Client: The target is bacterial Peptidase C39: MKQTCLLAILLCLGWTGHPEAEVIEEVPFFEQQRHQCGAAALATVLAYYDRLVPPDQISQEIYNETLRGALLPDLENYAARLGFKTESGQGTLARLKESVLARKPVIVLIDNGVWLASRPHYIVVFGFNEEGFIAHDGNRPAVLIGYEAFQKRWQKMGAPYLLVYP

The starting antibody Fv, numbered sequentially along each chain, is: VH: EVQLVQSGAEVKKPGESLKISCKGSGYTSDFRWVGWVRQMPGKGLEWMGMINLGDSETRYSPSFQGQVTISADKSITTAYLQWSSLKASDTAMYYCARAVKINGLYVLIPWGQGTLVTVSS VL: DIVMTQTPLSSPVTLGQPASISCRSSQSLLFSPNNTMLSWLQQRPGQPPRLLIYKVSDRVSGVPDRFSGSGAGTDFTLKISRVEAEDVGVYYCMQSYNDLYTFGGGTKVEIK

How does it sit?

Consultant: Every structure and outcome here is computed, not measured. Heavy-chain Trp33, Arg59, Lys101 and Tyr106 surround target Asp50. Heavy-chain Leu105 and light-chain Phe31 cover a hydrophobic patch at target Phe30 and Leu52, while heavy-chain Asn103 and light-chain Asn34 hydrogen-bond to the target loop spanning Pro28 to Glu31.

Client: What does heavy-chain p.Arg32Lys do to affinity?

Consultant: Predicted affinity stays about level. Arginine grazes target Asp50, whereas lysine forms a salt bridge with it. However, heavy-chain Trp33 loses its hydrogen bond to that aspartate and heavy-chain Tyr106 leaves target Leu52, perhaps cancelling the gain. The starting design remains the parent, which changes only when a step improves on it.

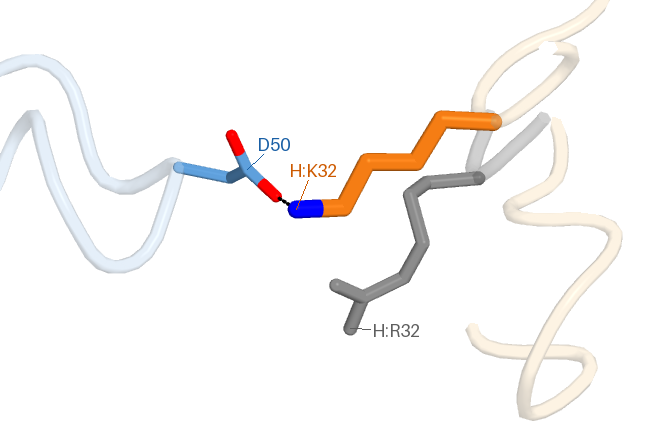
Heavy-chain p.Arg32Lys beside target Asp50, with the old side chain gray, the new one orange and the target blue. Here and below, any dashes link polar atoms that lie close in one sampled model; the text follows the consensus of the predictions, so the two can differ.

Client: Do light-chain p.Phe31Leu, p.Ser32Thr, p.Asn34Asp and p.Asn35Gln give better affinity than the parent has?

Consultant: No, far poorer predicted affinity, with no dependable placement. In the parent, light-chain Phe31 spans target Phe30 and Leu52 through Pro55, and light-chain Asn34 hydrogen-bonds to target Glu31; the other two make only marginal contact. Leucine may cover less surface and aspartate may repel the glutamate, but neither effect is isolated.

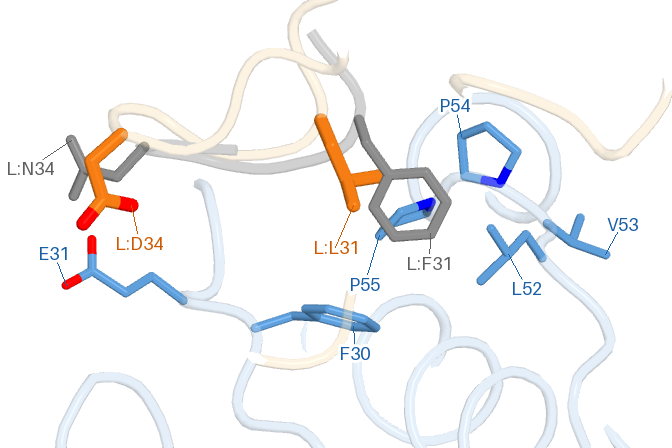
Light-chain p.Phe31Leu and p.Asn34Asp, overlaid on the parent's pose, with target Phe30, Glu31 and Leu52 through Pro55.

Client: Would heavy-chain p.Asn103Leu with light-chain p.Val60Met make the binder better?

Consultant: Probably not; it is predicted to be far worse, and its pose is uncertain. Heavy-chain Asn103 rests against target Pro28 and hydrogen-bonds to the backbone of target Phe29, a bond leucine's side chain cannot make. That seems the likelier cause, since light-chain Val60 has no consistent contact.

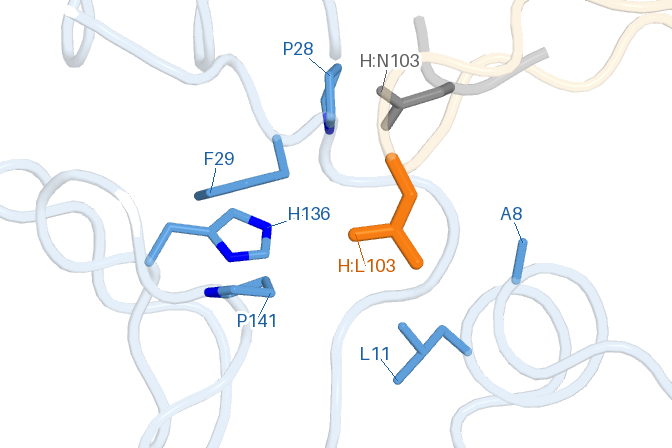
Heavy-chain p.Asn103Leu with target residues including Pro28 and Phe29.

Client: Would light-chain p.Phe31Ile and p.Asp99Trp be worth keeping?

Consultant: No, modelled binding declines sharply, and no reliable pose emerges. Branched isoleucine may fit the hydrophobic patch less well than a flat ring. Tryptophan also adds bulk where aspartate only skims target Leu52, so either mutation could be responsible.

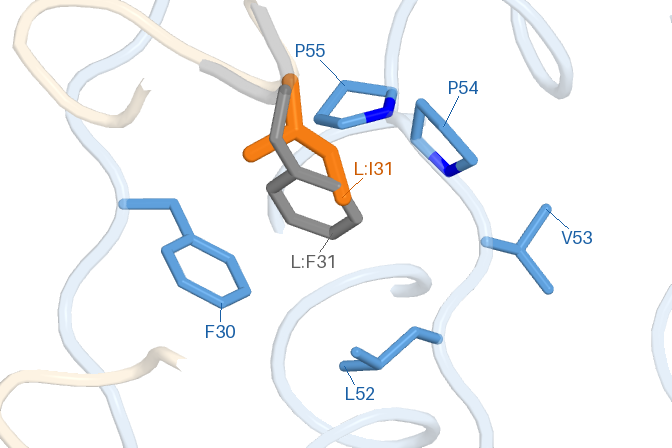
Light-chain p.Phe31Ile, overlaid on the parent's pose, with target Phe30 and Leu52 through Pro55.

Client: Does combining heavy-chain p.Gly104Ile and p.Ile109Tyr with light-chain p.Pro33Ser and p.Val60Trp outperform the parent?

Consultant: No, it is predicted to underperform, with an unsettled pose. Heavy-chain Gly104 lies close to target Pro28, Ala47 and Leu52, possibly leaving little room for isoleucine. Serine replaces a proline that rests on target Glu31 and Gln33. The other two positions have no lasting contact in the parent.

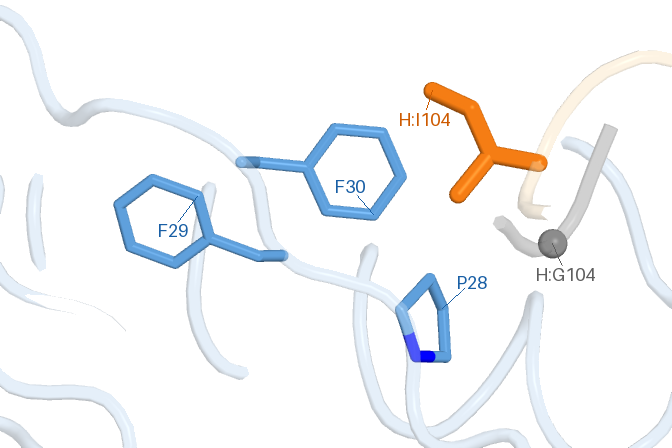
Heavy-chain p.Gly104Ile with target Pro28, Phe29 and Phe30.

Client: With heavy-chain p.Tyr106Phe and light-chain p.Met37Leu, the variant binds about as well as the parent. True or false?

Consultant: False; it is predicted to bind better and becomes the parent. Heavy-chain Phe106 still lies against target Asp50, but gives up tyrosine's hydrogen bond to it and the contact with target Leu52. Light-chain residue 37 makes no regular contact before or after. The contacts do not explain this gain.

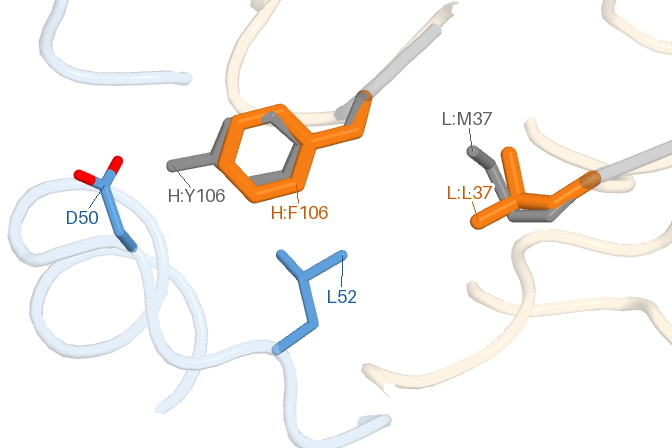
Heavy-chain p.Tyr106Phe and light-chain p.Met37Leu with target Asp50 and Leu52.

Client: What does heavy-chain p.Glu57Asp do to affinity?

Consultant: It leaves predicted affinity about the same and is not kept. The side chain shortens but retains its charge, and neither version engages the target.

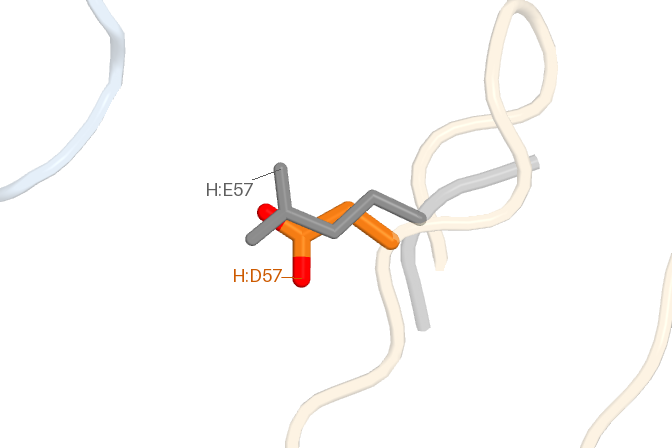
Heavy-chain p.Glu57Asp, with no target residue near enough to draw.

Client: Does heavy-chain p.Leu105Asp give better affinity?

Consultant: No, much poorer computed affinity. Leucine nestles against target Phe30 and Leu52, while aspartate only brushes the latter. A charged group probably pays to shed water here and gains little from these nonpolar neighbours.

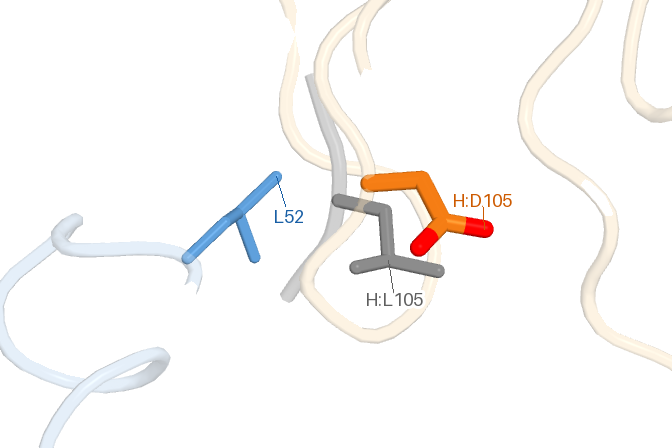
Heavy-chain p.Leu105Asp near target Leu52, with the parent overlaid on the variant's pose.

Client: Would heavy-chain p.Leu105Phe make the binder better?

Consultant: Probably, yes; predicted binding improves, making this the parent. Phenylalanine meets the same target Phe30 and Leu52, and its broader ring plausibly covers them more fully. The gain comes despite heavy-chain Asp30 now lying near the similarly negative target Glu26.

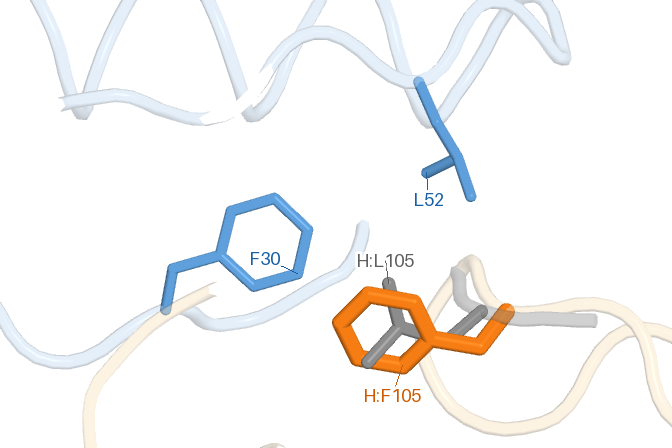
Heavy-chain p.Leu105Phe with target Phe30 and Leu52.

Client: On this parent, would heavy-chain p.Arg32Lys be worth keeping?

Consultant: Not especially; expected binding barely changes, so the parent stands. Here arginine forms a salt bridge with target Glu26, and lysine finds no stable partner. That bridge apparently contributes little.

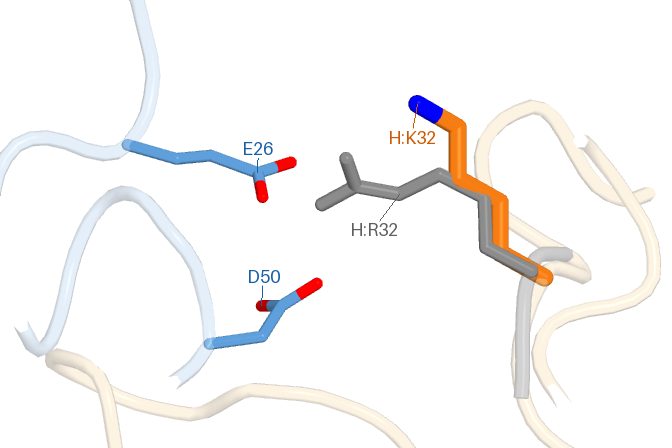
Heavy-chain p.Arg32Lys with target Glu26 and Asp50.

Client: Does a variant with heavy-chain p.Arg32Tyr and p.Arg59Ala plus light-chain p.Ser32Ile and p.Asn35Phe outperform the parent?

Consultant: No, it falls far short in the predictions and cannot be placed with confidence. Besides the bridge to target Glu26, it removes heavy-chain Arg59, which hydrogen-bonds to the backbone of target Asp50. Both light-chain mutations enlarge residues at the edge of target Phe30, so crowding may contribute too.

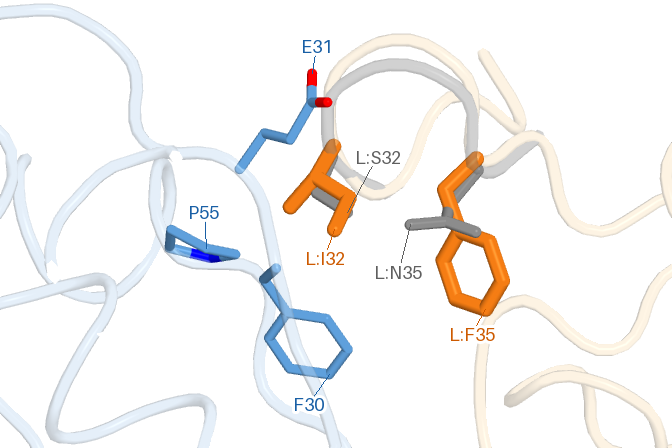
Light-chain p.Ser32Ile and p.Asn35Phe, overlaid on the parent's pose, with target Phe30, Glu31 and Pro55.

Client: Heavy-chain p.Arg32Lys with light-chain p.Asn98Thr, p.Asp99Glu and p.Leu100Asn leaves binding about equal. True or false?

Consultant: False; modelled binding is better, and all four enter the parent. Light-chain Asp99 scarcely reaches target Arg51, whereas the longer glutamate forms a salt bridge with it. Light-chain residues 98 and 100 stay off the target, and the heavy-chain mutation again forfeits the bridge to target Glu26. The new bridge is a plausible cause, though this step does not isolate it.

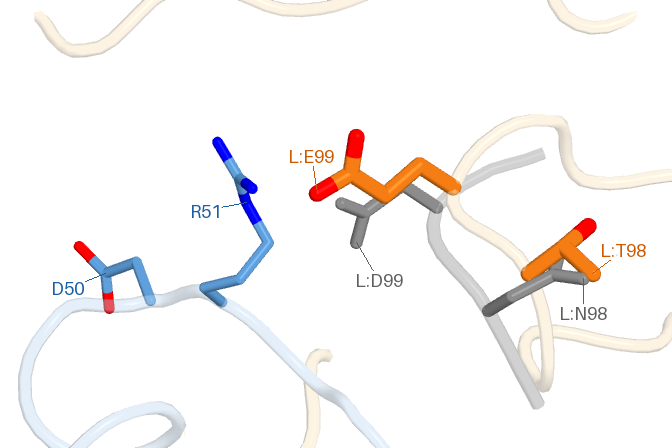
Light-chain p.Asp99Glu and p.Asn98Thr with target Asp50 and Arg51.

Client: What does heavy-chain p.Phe106Ile do to affinity?

Consultant: It greatly reduces predicted affinity. The ring lies against target Asp50; isoleucine loses that contact and merely grazes target Leu52. Tyrosine also reaches the aspartate, so aromatic shape seems to matter more than hydrophobicity alone.

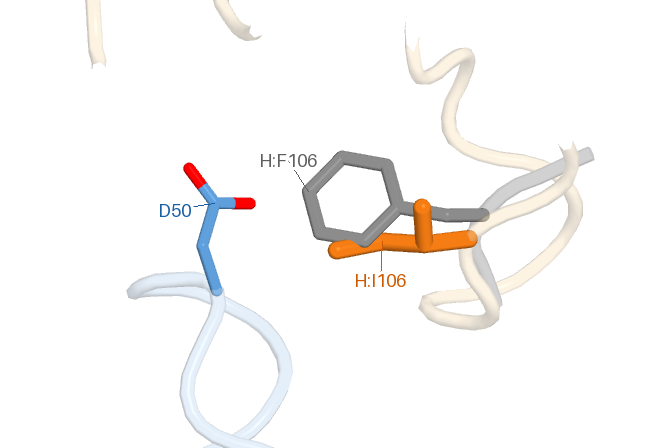
Heavy-chain p.Phe106Ile with target Asp50.

Client: Does heavy-chain p.Trp33Ser give better affinity than the parent has?

Consultant: No, poorer predicted affinity. Tryptophan both presses against target Asp50 and hydrogen-bonds to it. Serine is also a donor, but appears too short to reach, and both contacts disappear.

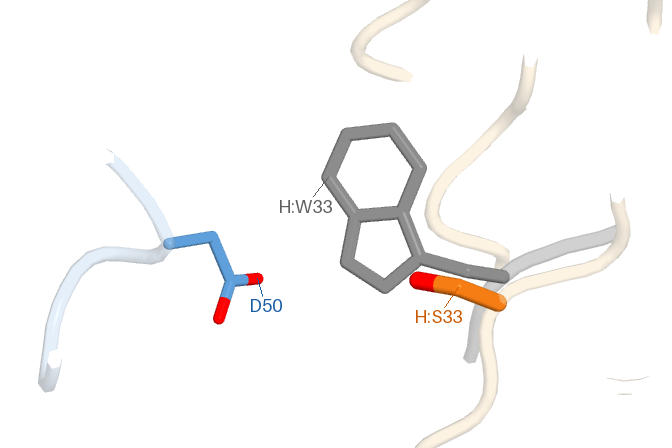
Heavy-chain p.Trp33Ser with target Asp50.

Client: Would heavy-chain p.Trp33Phe and p.Asn52Leu with light-chain p.Asn34Leu and p.Leu37Ile make the binder better?

Consultant: Probably not; computed binding is far worse. Heavy-chain Phe33 lacks tryptophan's donor and hardly meets target Asp50, while heavy-chain residue 52 loses its faint contact there. Light-chain Leu34 touches target Glu31 without asparagine's hydrogen bond, and light-chain residue 37 stays clear. Heavy-chain Arg59 also loses its backbone bond and light-chain Glu99 its salt bridge, suggesting that the wider polar network loosens.

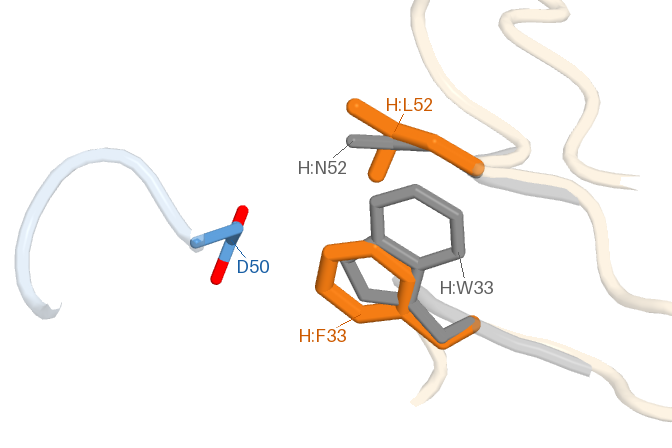
Heavy-chain p.Trp33Phe and p.Asn52Leu near target Asp50, with the parent overlaid on the variant's pose.

Client: Would heavy-chain p.Arg59Thr, p.Asn103Asp and p.Phe105Val with light-chain p.Leu37Asn be worth adopting?

Consultant: No, predicted binding drops steeply and the pose is doubtful. The heavy-chain mutations alter three footholds on the target: Asp50, Pro28 with Phe29, and Phe30 with Leu52. Threonine and valine may be too short for theirs. Light-chain Leu37 has no steady contact to lose, but blame cannot be apportioned.

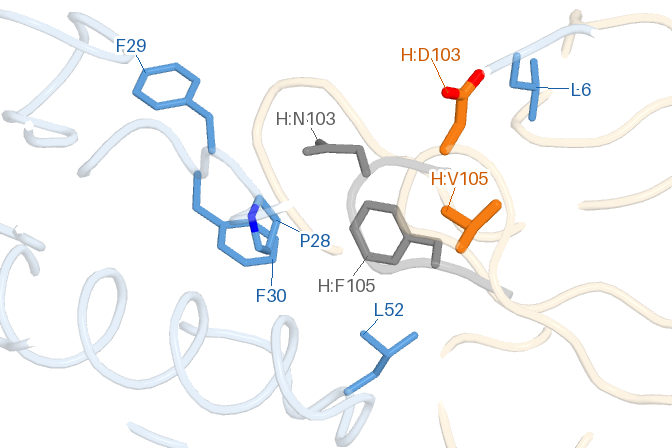
Heavy-chain p.Asn103Asp and p.Phe105Val with target residues including Pro28, Phe29, Phe30 and Leu52.

Client: Is it fair to say that heavy-chain p.Asn103Asp with p.Val107Ile outperforms the parent?

Consultant: No, it is expected to underperform. Heavy-chain Asp103 only skims target Pro28 and Phe30, and the backbone bond to target Phe29 is gone. Light-chain Asn34 also loses its bond to target Glu31, while heavy-chain residue 107 remains out of contact. Aspartate, like leucine earlier, lacks asparagine's side-chain donor, which may explain both results, though neither mutation appears alone.

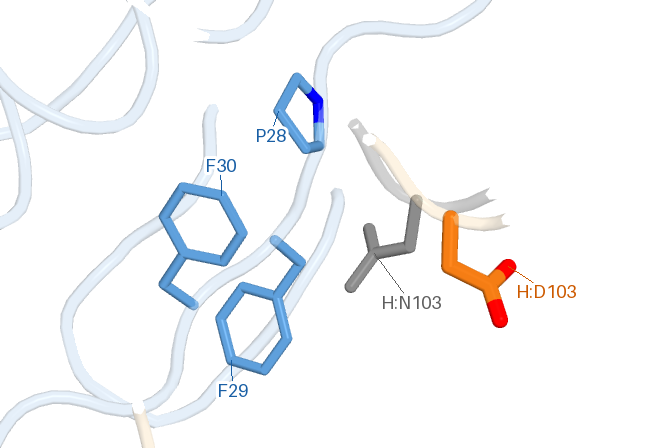
Heavy-chain p.Asn103Asp with target Pro28, Phe29 and Phe30.

Client: Which design comes out best?

Consultant: The current parent: VH: EVQLVQSGAEVKKPGESLKISCKGSGYTSDFKWVGWVRQMPGKGLEWMGMINLGDSETRYSPSFQGQVTISADKSITTAYLQWSSLKASDTAMYYCARAVKINGFFVLIPWGQGTLVTVSS VL: DIVMTQTPLSSPVTLGQPASISCRSSQSLLFSPNNTLLSWLQQRPGQPPRLLIYKVSDRVSGVPDRFSGSGAGTDFTLKISRVEAEDVGVYYCMQSYTENYTFGGGTKVEIK

It carries heavy-chain p.Arg32Lys, p.Leu105Phe and p.Tyr106Phe, plus light-chain p.Met37Leu, p.Asn98Thr, p.Asp99Glu and p.Leu100Asn. It is predicted to bind far better than the starting design, with moderate confidence in the interface.

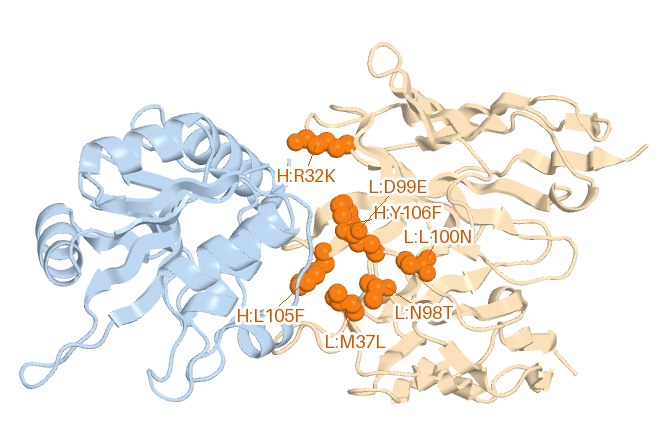
The final complex, with the target pale blue, the binder pale orange and side chains that differ from the start as orange spheres.

Client: What does this target want from a binder?

Consultant: The predictions favor aromatic rings over target Phe30 and Leu52, supplied by heavy-chain Phe105 and light-chain Phe31. Around target Asp50, they favor heavy-chain Trp33 as a large donor and heavy-chain Phe106 as a flat neighbour, alongside positive heavy-chain Arg59 and Lys101, though the latter is never varied.

With less certainty, because the evidence comes from combined mutations, they favor asparagines at heavy-chain 103 and light-chain 34 for target Phe29 and Glu31, and glutamate at light-chain 99 for target Arg51. They argue against putting negative charge on the hydrophobic patch, swapping interface rings for smaller side chains, and removing the donors that face the target's backbone and acidic residues.